# Mutating a minibinder against UPF0223 protein SERP0684

The target is UPF0223 protein SERP0684 from Staphylococcus epidermidis.

Target sequence: MEYQYPLDLDWTNDEMMKVIHFFNKIENYYEASVKGDEVLNAYKNFKHIVPGKADEKQIFKEFENKSGYNSYKVVQEIKKNPNQTLFSKDFD

Starting binder sequence: MNKYEKLLYEVLQNPELIEKVDEVIAELPEKDSEIGSRFFKELKEAAAAGKAEAFLNPDGSEEESKYYYAFRYMSKFFGENEDLIEKKLNQ

Computed backbone of the complex, before any changes:
């Protein structure tokens, strides 16, 4: 019902903010709309904090289990449509 | 604003309610207590500095983005701990 962002206590506040920022862009995709370049920029910053694919998969799974939002699918859709500016679940 | 965002905003306008929320945060397990304390402190500082507009309408700067995301984190914190928060606020 209500969910929290998947954060790690070992992260600094700035690192936690970047992770929250990324998942908030994923939330915007599902709940309203979001600019593709904003998602990709947030994802780039997220990858600096979570560079390993295995760790990324686990965090994305944890967020999906709690929110129902598929972060991987959103990032891949945006990468595949570089000429599209605005994205949302309703255009998928 | 959802009901948790509205409640959080109201809390940040009232020092007595701020103190009660600090008590709830201190009662939680270490991880939630530490992260919650970090973000709630940022919100208290922003409210005291007259920056509460950034909670919903940040200007794109790094400073206001921090307030925006701290507000989002703490509104979800209010939702996850709704029973504790409401009980404390009604004391």
């Amino acid at each position: 019902m209500e969910y929290q962002y998947p954060l790690d206590l070992d992260w600094t506040n700035d690192e936690m903010m970047k992770v929250i920022h990324f998942f908030n862009k994923i939330e915007n995709y599902y709940e309203a709309s979001v600019k593709g370049d904003e998602v990709l920029n947030a994802y780039k910053n997220f990858k600096h904090i979570v560079p390993g694919k295995a760790d990324e998969k686990q965090i994305f799974k944890e967020f999906e289990n709690k929110s129902g939002y598929n972060s991987y699918k959103v990032v891949q859709e945006i990468k595949k449509n570089p000429n599209q500016t605005l994205f949302s679940k309703d255009f998928d | 604003m959802n009901k948790y965002e509205k409640l959080l905003y109201e809390v940040l306008q009232n020092p007595e309610l701020i103190e009660k929320v600090d008590e709830v945060i201190a009662e939680l397990p270490e991880k939630d207590s530490e992260i919650g304390s970090r973000f709630f402190k940022e919100l208290k500082e922003a409210a005291a500095a007259g920056k509460a507009e950034a909670f919903l309408n940040p200007d794109g700067s790094e400073e206001e983005s921090k307030y925006y995301y701290a507000f989002r984190y703490m509104s979800k914190f209010f939702g996850e701990n709704e029973d504790l928060i409401e009980k404390k606020l009604n004391q």

All complexes described here are computed models, and all binding outcomes are predictions drawn from them rather than measurements.

## 1. R38M/Y69R/K76L

Carrying R38M/Y69R/K76L, the binder is predicted to be far weaker than its parent, the starting design. In the parent, binder R38 hydrogen-bonds to target N13 and the W11 backbone. Binder Y69 lies against target I20, H21 and N24, while binder K76 runs along target Y3, Q4 and Y5 and forms a salt bridge with E27. The mutant cannot be placed reliably on the target, so the loss cannot be traced to one mutation. The parent is kept.

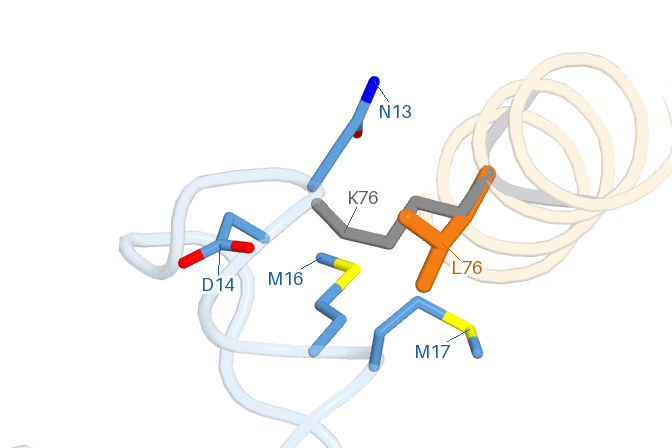
K76L near target N13, D14, M16 and M17, with the old binder laid onto the new pose, the old side chain gray, the new one orange and target residues blue. Throughout, dashed lines are the polar contacts of just the one model drawn; only those that persist from model to model count as bonds in the text.

## 2. A70Y/K76G/G79S

Following A70Y/K76G/G79S, the target is expected to be bound worse than by the parent. Binder Y70 reaches target N13 and M17, and S79 adds a hydrogen bond to target E2. Glycine at 76, however, gives up the salt bridge and only grazes target Y3 and Q4. That loss may outweigh the additions, although the mutations are not tested apart.

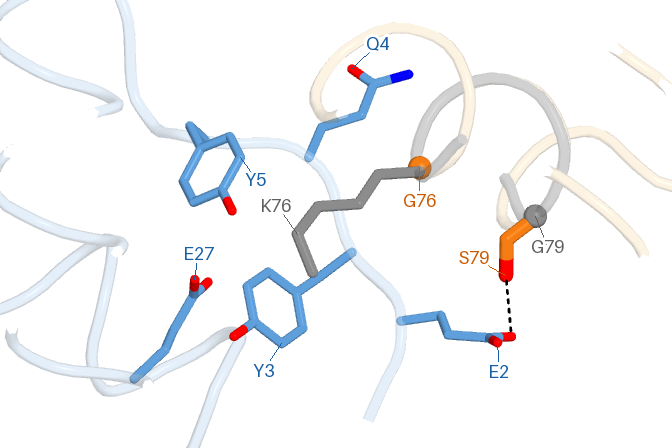
K76G and G79S with target E2, Y3, Q4, Y5 and E27.

## 3. G79N

Carrying G79N, the binder is modelled to bind like the parent, which is retained. Asparagine brushes target E2 as lightly as glycine does, suggesting that binder position 79 is peripheral and has room for a side chain.

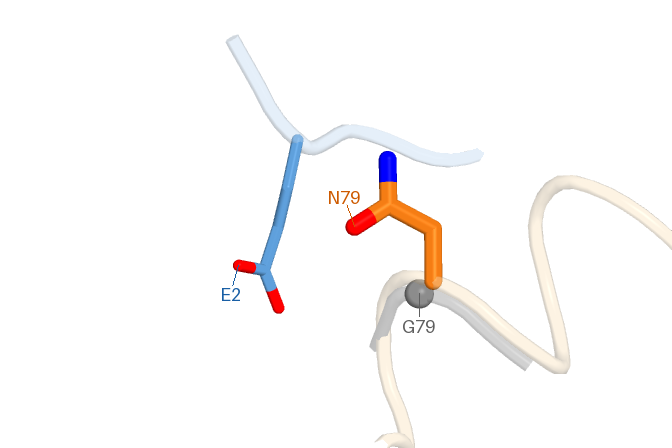
G79N beside target E2.

## 4. E34M/F39M/K76E

With E34M/F39M/K76E, the design is predicted to be a far weaker binder than the parent. Binder M34 still meets target L9, while M39 keeps target M16 and M17 but loses I20. Binder E76 trades the lysine's packing and salt bridge for a hydrogen bond to the target Y3 backbone. A negative charge near target E27 is a plausible liability, though the methionines may share the blame.

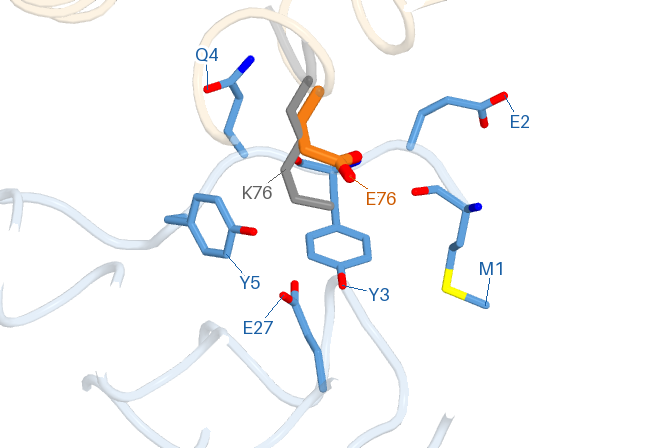
K76E with target residues M1 to Y5 and E27.

## 5. K31H/E64D/E80G

Following K31H/E64D/E80G, the target is predicted to be bound better, and this mutant becomes the parent. Binder H31 preserves the hydrogen bond to the target L7 backbone and adds contact with L9. Binder position 64 has no steady contact in either form. G80 gives up the glutamate's hold on target Y3 and Q4, while binder R72 settles against target Y5 and N24. Removing an acid near target E2 might help, but no single mutation can be credited.

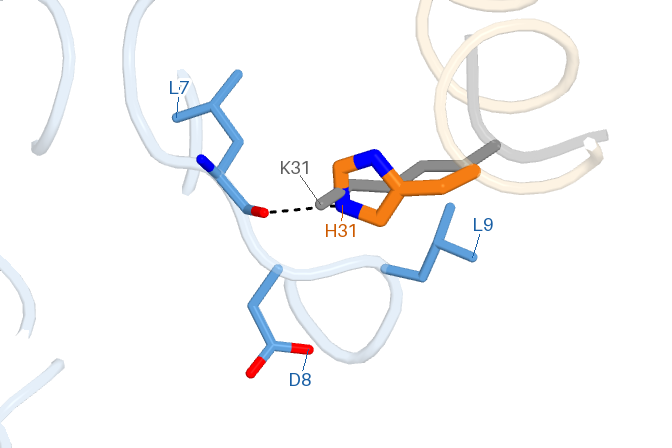
K31H with target L7, D8 and L9.

## 6. A54V/R72L/L84K

Carrying A54V/R72L/L84K, the binder is computed to bind like the parent, and the mutations are not kept. Binder positions 54 and 84 make no steady contact. L72 still rests on target Y5 and N24 but lacks the arginine's hydrogen bond to Y5 and salt bridge with E27. Those polar links appear dispensable, unless the other mutations compensate.

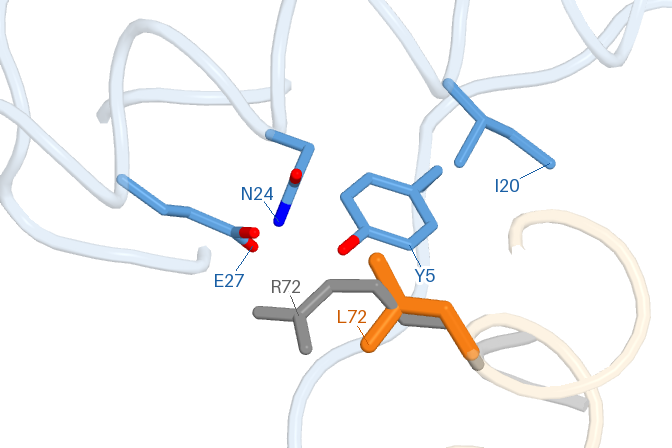
R72L with target Y5, I20, N24 and E27.

## 7. H31I/S65L/R72H

Carrying H31I/S65L/R72H, the binder is expected to be weaker than the parent. Binder I31 touches target L9, but its side chain cannot hydrogen-bond to the L7 backbone. Binder L65 only skims target M17. H72 hydrogen-bonds to target Y5, N24 and E27, yet its neighbor Y73 loses both its backbone hydrogen bond and its packing with target Q4. The new bonds seemingly fail to repay these losses along the target's N-terminal loop.

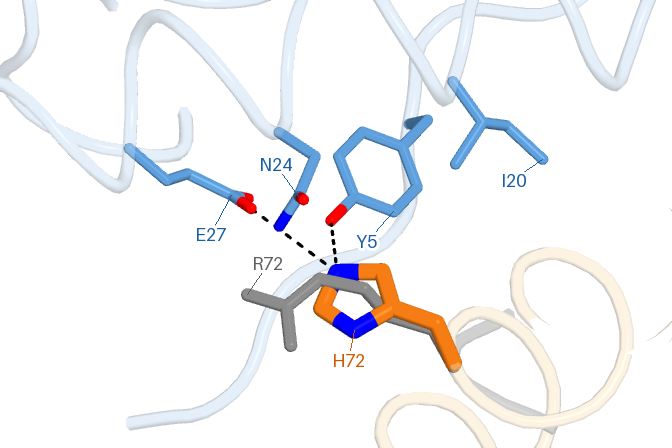
R72H with target Y5, I20, N24 and E27.

## 8. F39L/A52S/G80A

Following F39L/A52S/G80A, the target is modelled as better bound, and all three mutations pass into a new parent. Binder L39 meets target N13 instead of M16 and I20, S52 has no steady contact, and A80 grazes target E2. Elsewhere, binder R38 gains a hydrogen bond to the target L9 backbone, E42 leans on target N13, and K66 forms a salt bridge with target D14. The smaller leucine may let its neighbors seat better, and alanine generally suits a helix better than glycine, but neither effect is isolated.

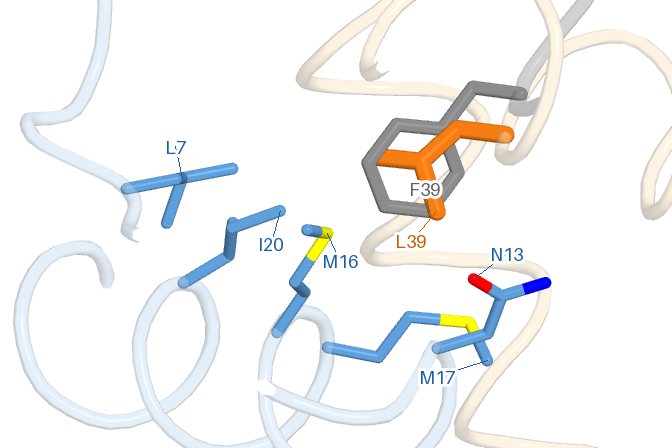
F39L with target L7, N13, M16, M17 and I20.

## 9. H31K

Carrying H31K, the binder is predicted to bind like the parent, so histidine stays. Both side chains hydrogen-bond to the target L7 backbone and lie against L9, so either donor seems adequate. This reversal also suggests that K31H alone does not explain the gain in mutant 5, although the background has since changed.

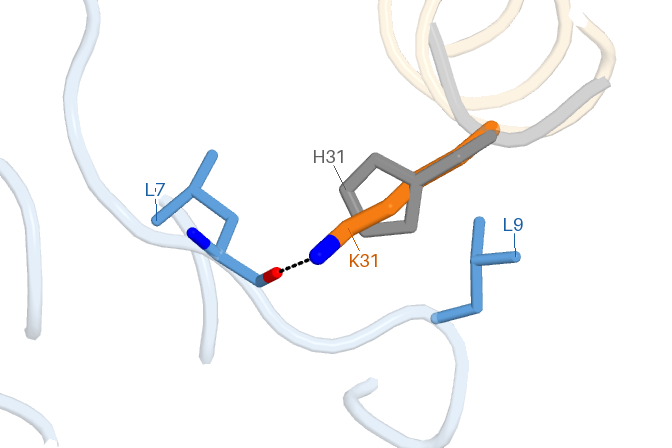
H31K with target L7 and L9.

## 10. H31I/E34N/Y69H

With H31I/E34N/Y69H, the binder is expected to be far weaker than the parent. Binder I31 and N34 both remain on target L9, but the hydrogen bond to the L7 backbone disappears. Binder H69 retains target I20, H21 and N24, including the hydrogen bond to H21, while losing M17. The salt bridge from binder K66 to target D14 also goes. With both contacting helices altered, this mutant alone cannot locate the cause.

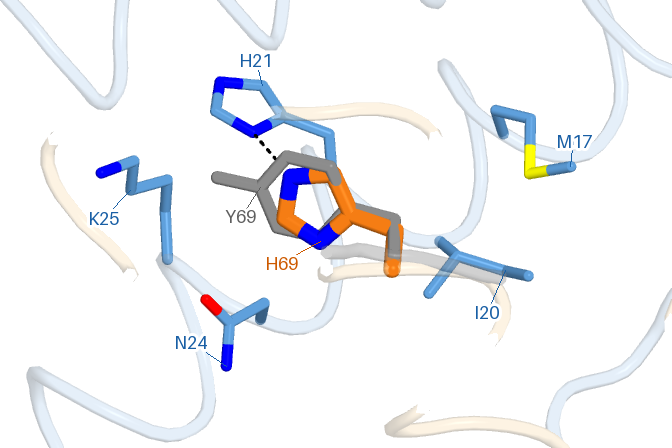
Y69H with target M17, I20, H21, N24 and K25.

## 11. Y69H

Following Y69H alone, the target is predicted to be bound far worse than by the parent. Histidine keeps the hydrogen bond to target H21 and contact with I20, but here reaches neither M17 nor N24. Binder Y73 also loses its backbone hydrogen bond to target Q4. The smaller, more polar ring probably covers the target helix too poorly, which could be enough to account for mutant 10 as well.

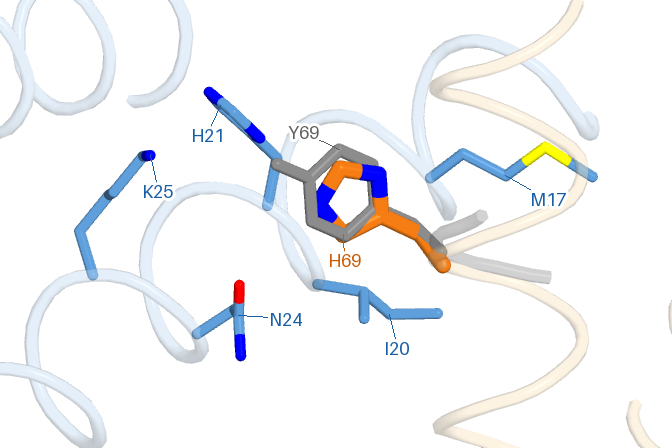
Y69H beside target M17, I20, H21, N24 and K25.

## 12. H31L/I35V/L39W

Carrying H31L/I35V/L39W, the binder is computed to bind far worse than the parent, and no dependable complex emerges. In the parent, binder I35 nestles among target L7, L9 and M16. Valine shortens that hydrophobic side chain, L31 removes the donor to the target L7 backbone, and W39 adds bulk where leucine meets target N13. Any of these could upset the fit.

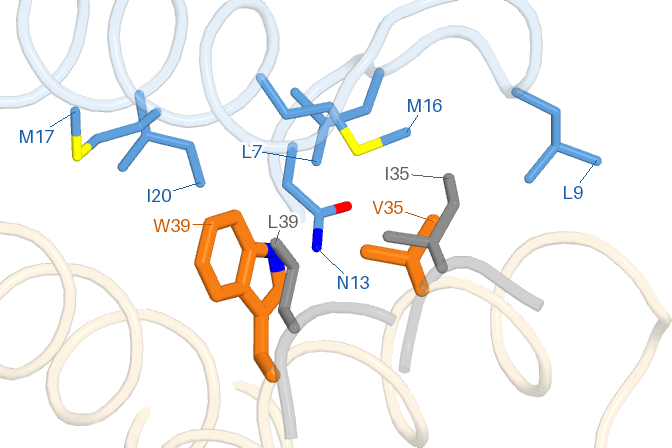
L39W and I35V with target L7, L9, N13, M16, M17 and I20.

## 13. R72K

Carrying R72K, the binder is predicted to be about as strong as the parent, which stays in place. Lysine makes only glancing contact with target Y5 and N24, without the arginine's hydrogen bond to Y5 or salt bridge with E27. As mutant 6 suggests, those bonds seem to bring little net benefit.

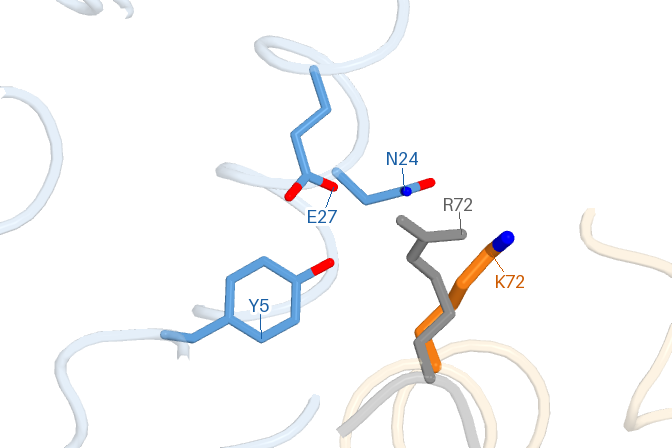
R72K with target Y5, N24 and E27.

## 14. E34A/E42L/K66L

Following E34A/E42L/K66L, the target is expected to be bound slightly worse than by the parent. Binder A34, L42 and L66 still touch target L9, N13 and M17, respectively. However, position 42 loses its hydrogen bond to target N13 and its contact with M17, and position 66 loses its salt bridge with target D14. The small penalty suggests that these links refine an interface held mainly elsewhere.

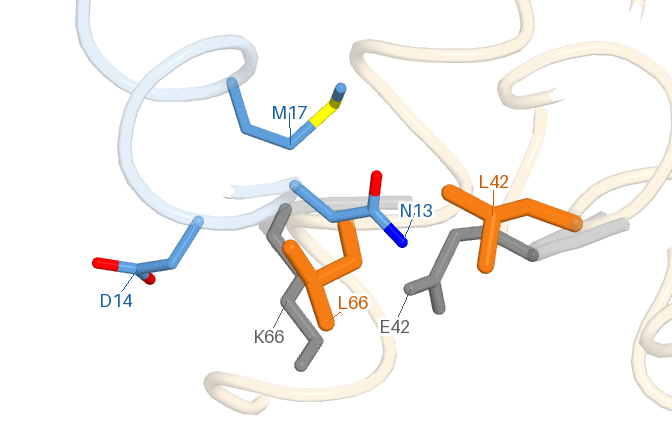
K66L and E42L with target N13, D14 and M17.

## 15. R38H/Y69V/Y73T

Carrying R38H/Y69V/Y73T, the binder is modelled to bind far worse than the parent, with no trustworthy placement on the target. Three large binder side chains shrink together: R38, which bonds to target N13 and the L9 and W11 backbone; Y69, which covers the target helix; and Y73, which spans target Q4, L7 and I20. The replacements probably lack the reach for these contacts, but their separate costs are unresolved here.

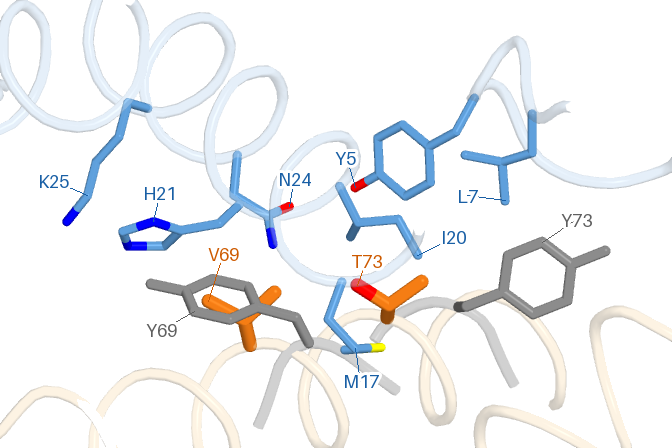
Y69V and Y73T with target Y5, L7, M17, I20, H21, N24 and K25.

## 16. Y4K/H31K/Y69F

With Y4K/H31K/Y69F, the design is predicted to be about as good a binder as the parent, and is not adopted. Binder K4 exchanges packing against target E2 for a salt bridge, and K31 maintains the histidine's contacts. Binder F69 stays on target I20, H21 and N24 but loses M17 and the hydrogen bond to H21. Set beside Y69H, this suggests that a large hydrophobic ring matters more than the hydrogen bond, although K4 could mask a cost.

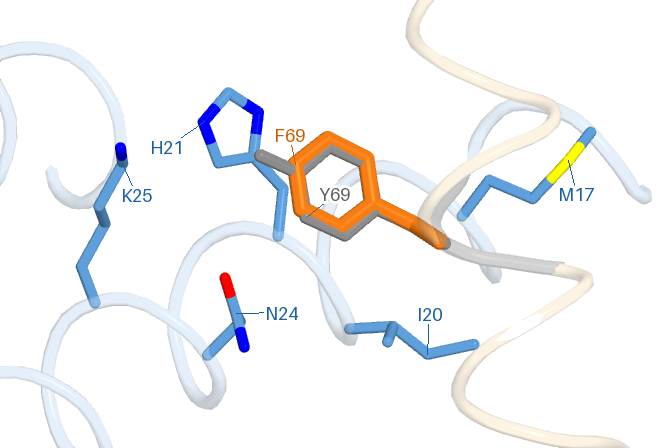
Y69F with target M17, I20, H21, N24 and K25.

## 17. L39P/A70L/Y73E

Following L39P/A70L/Y73E, the target is predicted to be bound far worse than by the parent. The modelled complex is too uncertain to supply contacts, so only general chemistry offers reasons. Proline may distort the binder helix bearing R38, L70 may crowd target M17, and E73 puts a charge where an aromatic ring meets the hydrophobic target residues L7 and I20.

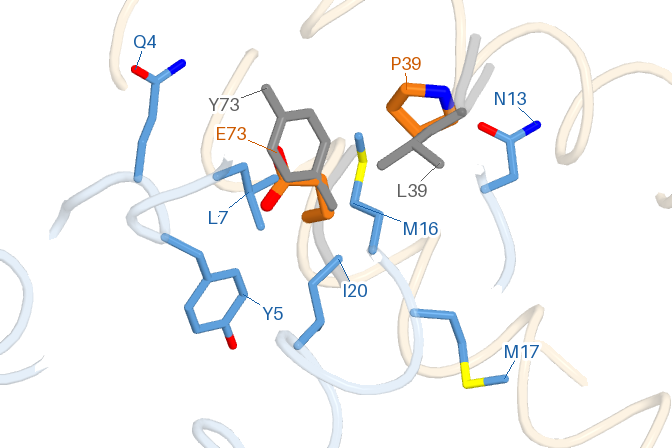
Y73E and L39P with target Q4, Y5, L7, N13, M16, M17 and I20.

## 18. Y69V

Carrying Y69V, the binder is expected to bind far worse than the parent. Valine touches target M17, I20 and H21 but loses N24 and the hydrogen bond to H21, and binder K66 loses its salt bridge with target D14. Since phenylalanine appears to manage without that hydrogen bond, the likely deficit is the broad, flat ring. Hydrophobic character alone seems insufficient.

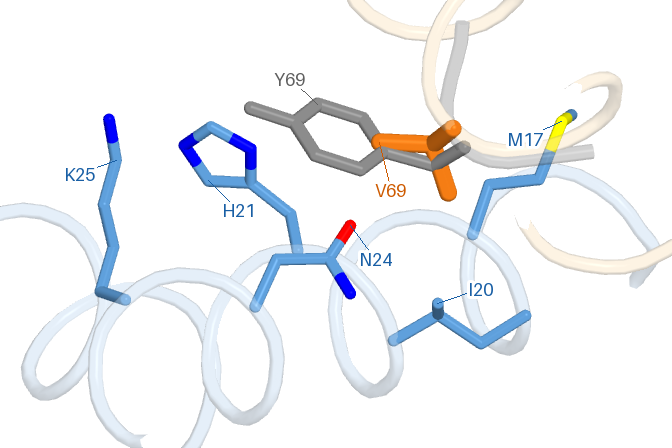
Y69V with target M17, I20, H21, N24 and K25.

## 19. R72L

Carrying R72L, the binder is predicted to be slightly stronger than the parent, and the mutation is kept. Leucine gives up the hydrogen bond to target Y5 and the salt bridge with E27, and instead rests against both Y5 and N24. It may cover this patch without the cost of desolvating and ordering an arginine. The gain is small, and is not seen in mutant 6, where R72L accompanies other mutations in an earlier parent.

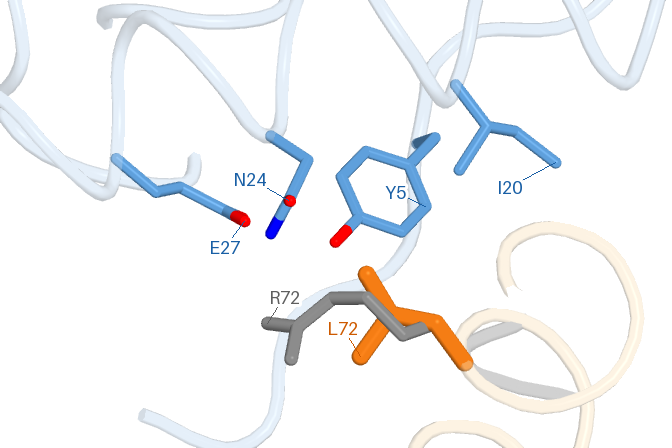
R72L beside target Y5, I20, N24 and E27.

## The final design and what the target favors

Mutant 19 is the best design overall. It differs from the start by K31H/F39L/A52S/E64D/R72L/E80A and is predicted to bind far better, with a confidently modelled interface.

Final binder sequence: MNKYEKLLYEVLQNPELIEKVDEVIAELPEHDSEIGSRLFKELKEAAAAGKSEAFLNPDGSEEDSKYYYAFLYMSKFFGANEDLIEKKLNQ

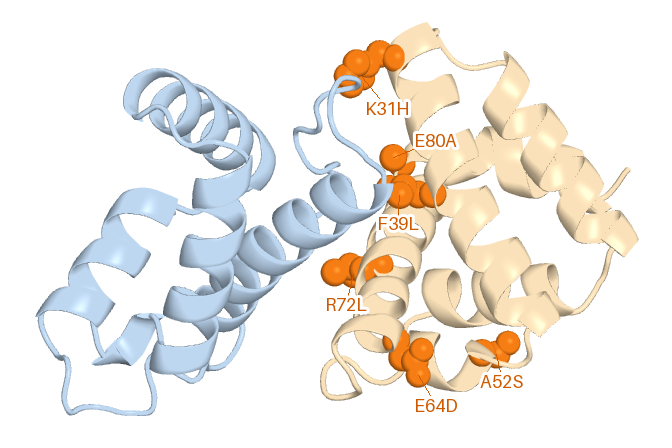
The whole final complex, with the target pale blue, the binder pale orange and side chains that differ from the start as orange spheres.

The predictions favor two binder helices laid against the target's N-terminal loop and the helix that follows it. The clearest preference is for a large aromatic ring at binder position 69, over target I20, H21 and N24. Tyrosine serves and phenylalanine appears tolerated, whereas histidine or valine alone causes a large predicted loss.

On the same binder helix, the models favor an aromatic Y73 against target Q4, L7 and I20, and a long, positive K76 beside target Y3, Y5 and E27. On the other helix, they favor histidine or lysine at 31 as a donor to the target L7 backbone, a hydrophobic I35 among target L7, L9 and M16, and R38 bonding to the target's loop backbone and N13. The case for these five positions rests on their contacts and on losses in combined mutants, so it is less certain.

Binder E42 and K66 seem to add modest polar support at target N13 and D14. Position 72 needs no charge, and leucine is slightly preferred to arginine there. Leucine at 39 and a small, uncharged residue at 80 accompany predicted gains, without individual proof. The predictions argue against losing the six-membered ring at 69 and, more tentatively, against shortening 35, 38 or 73, removing the donor at 31, removing or reversing the charge at 76, and placing proline or tryptophan at 39.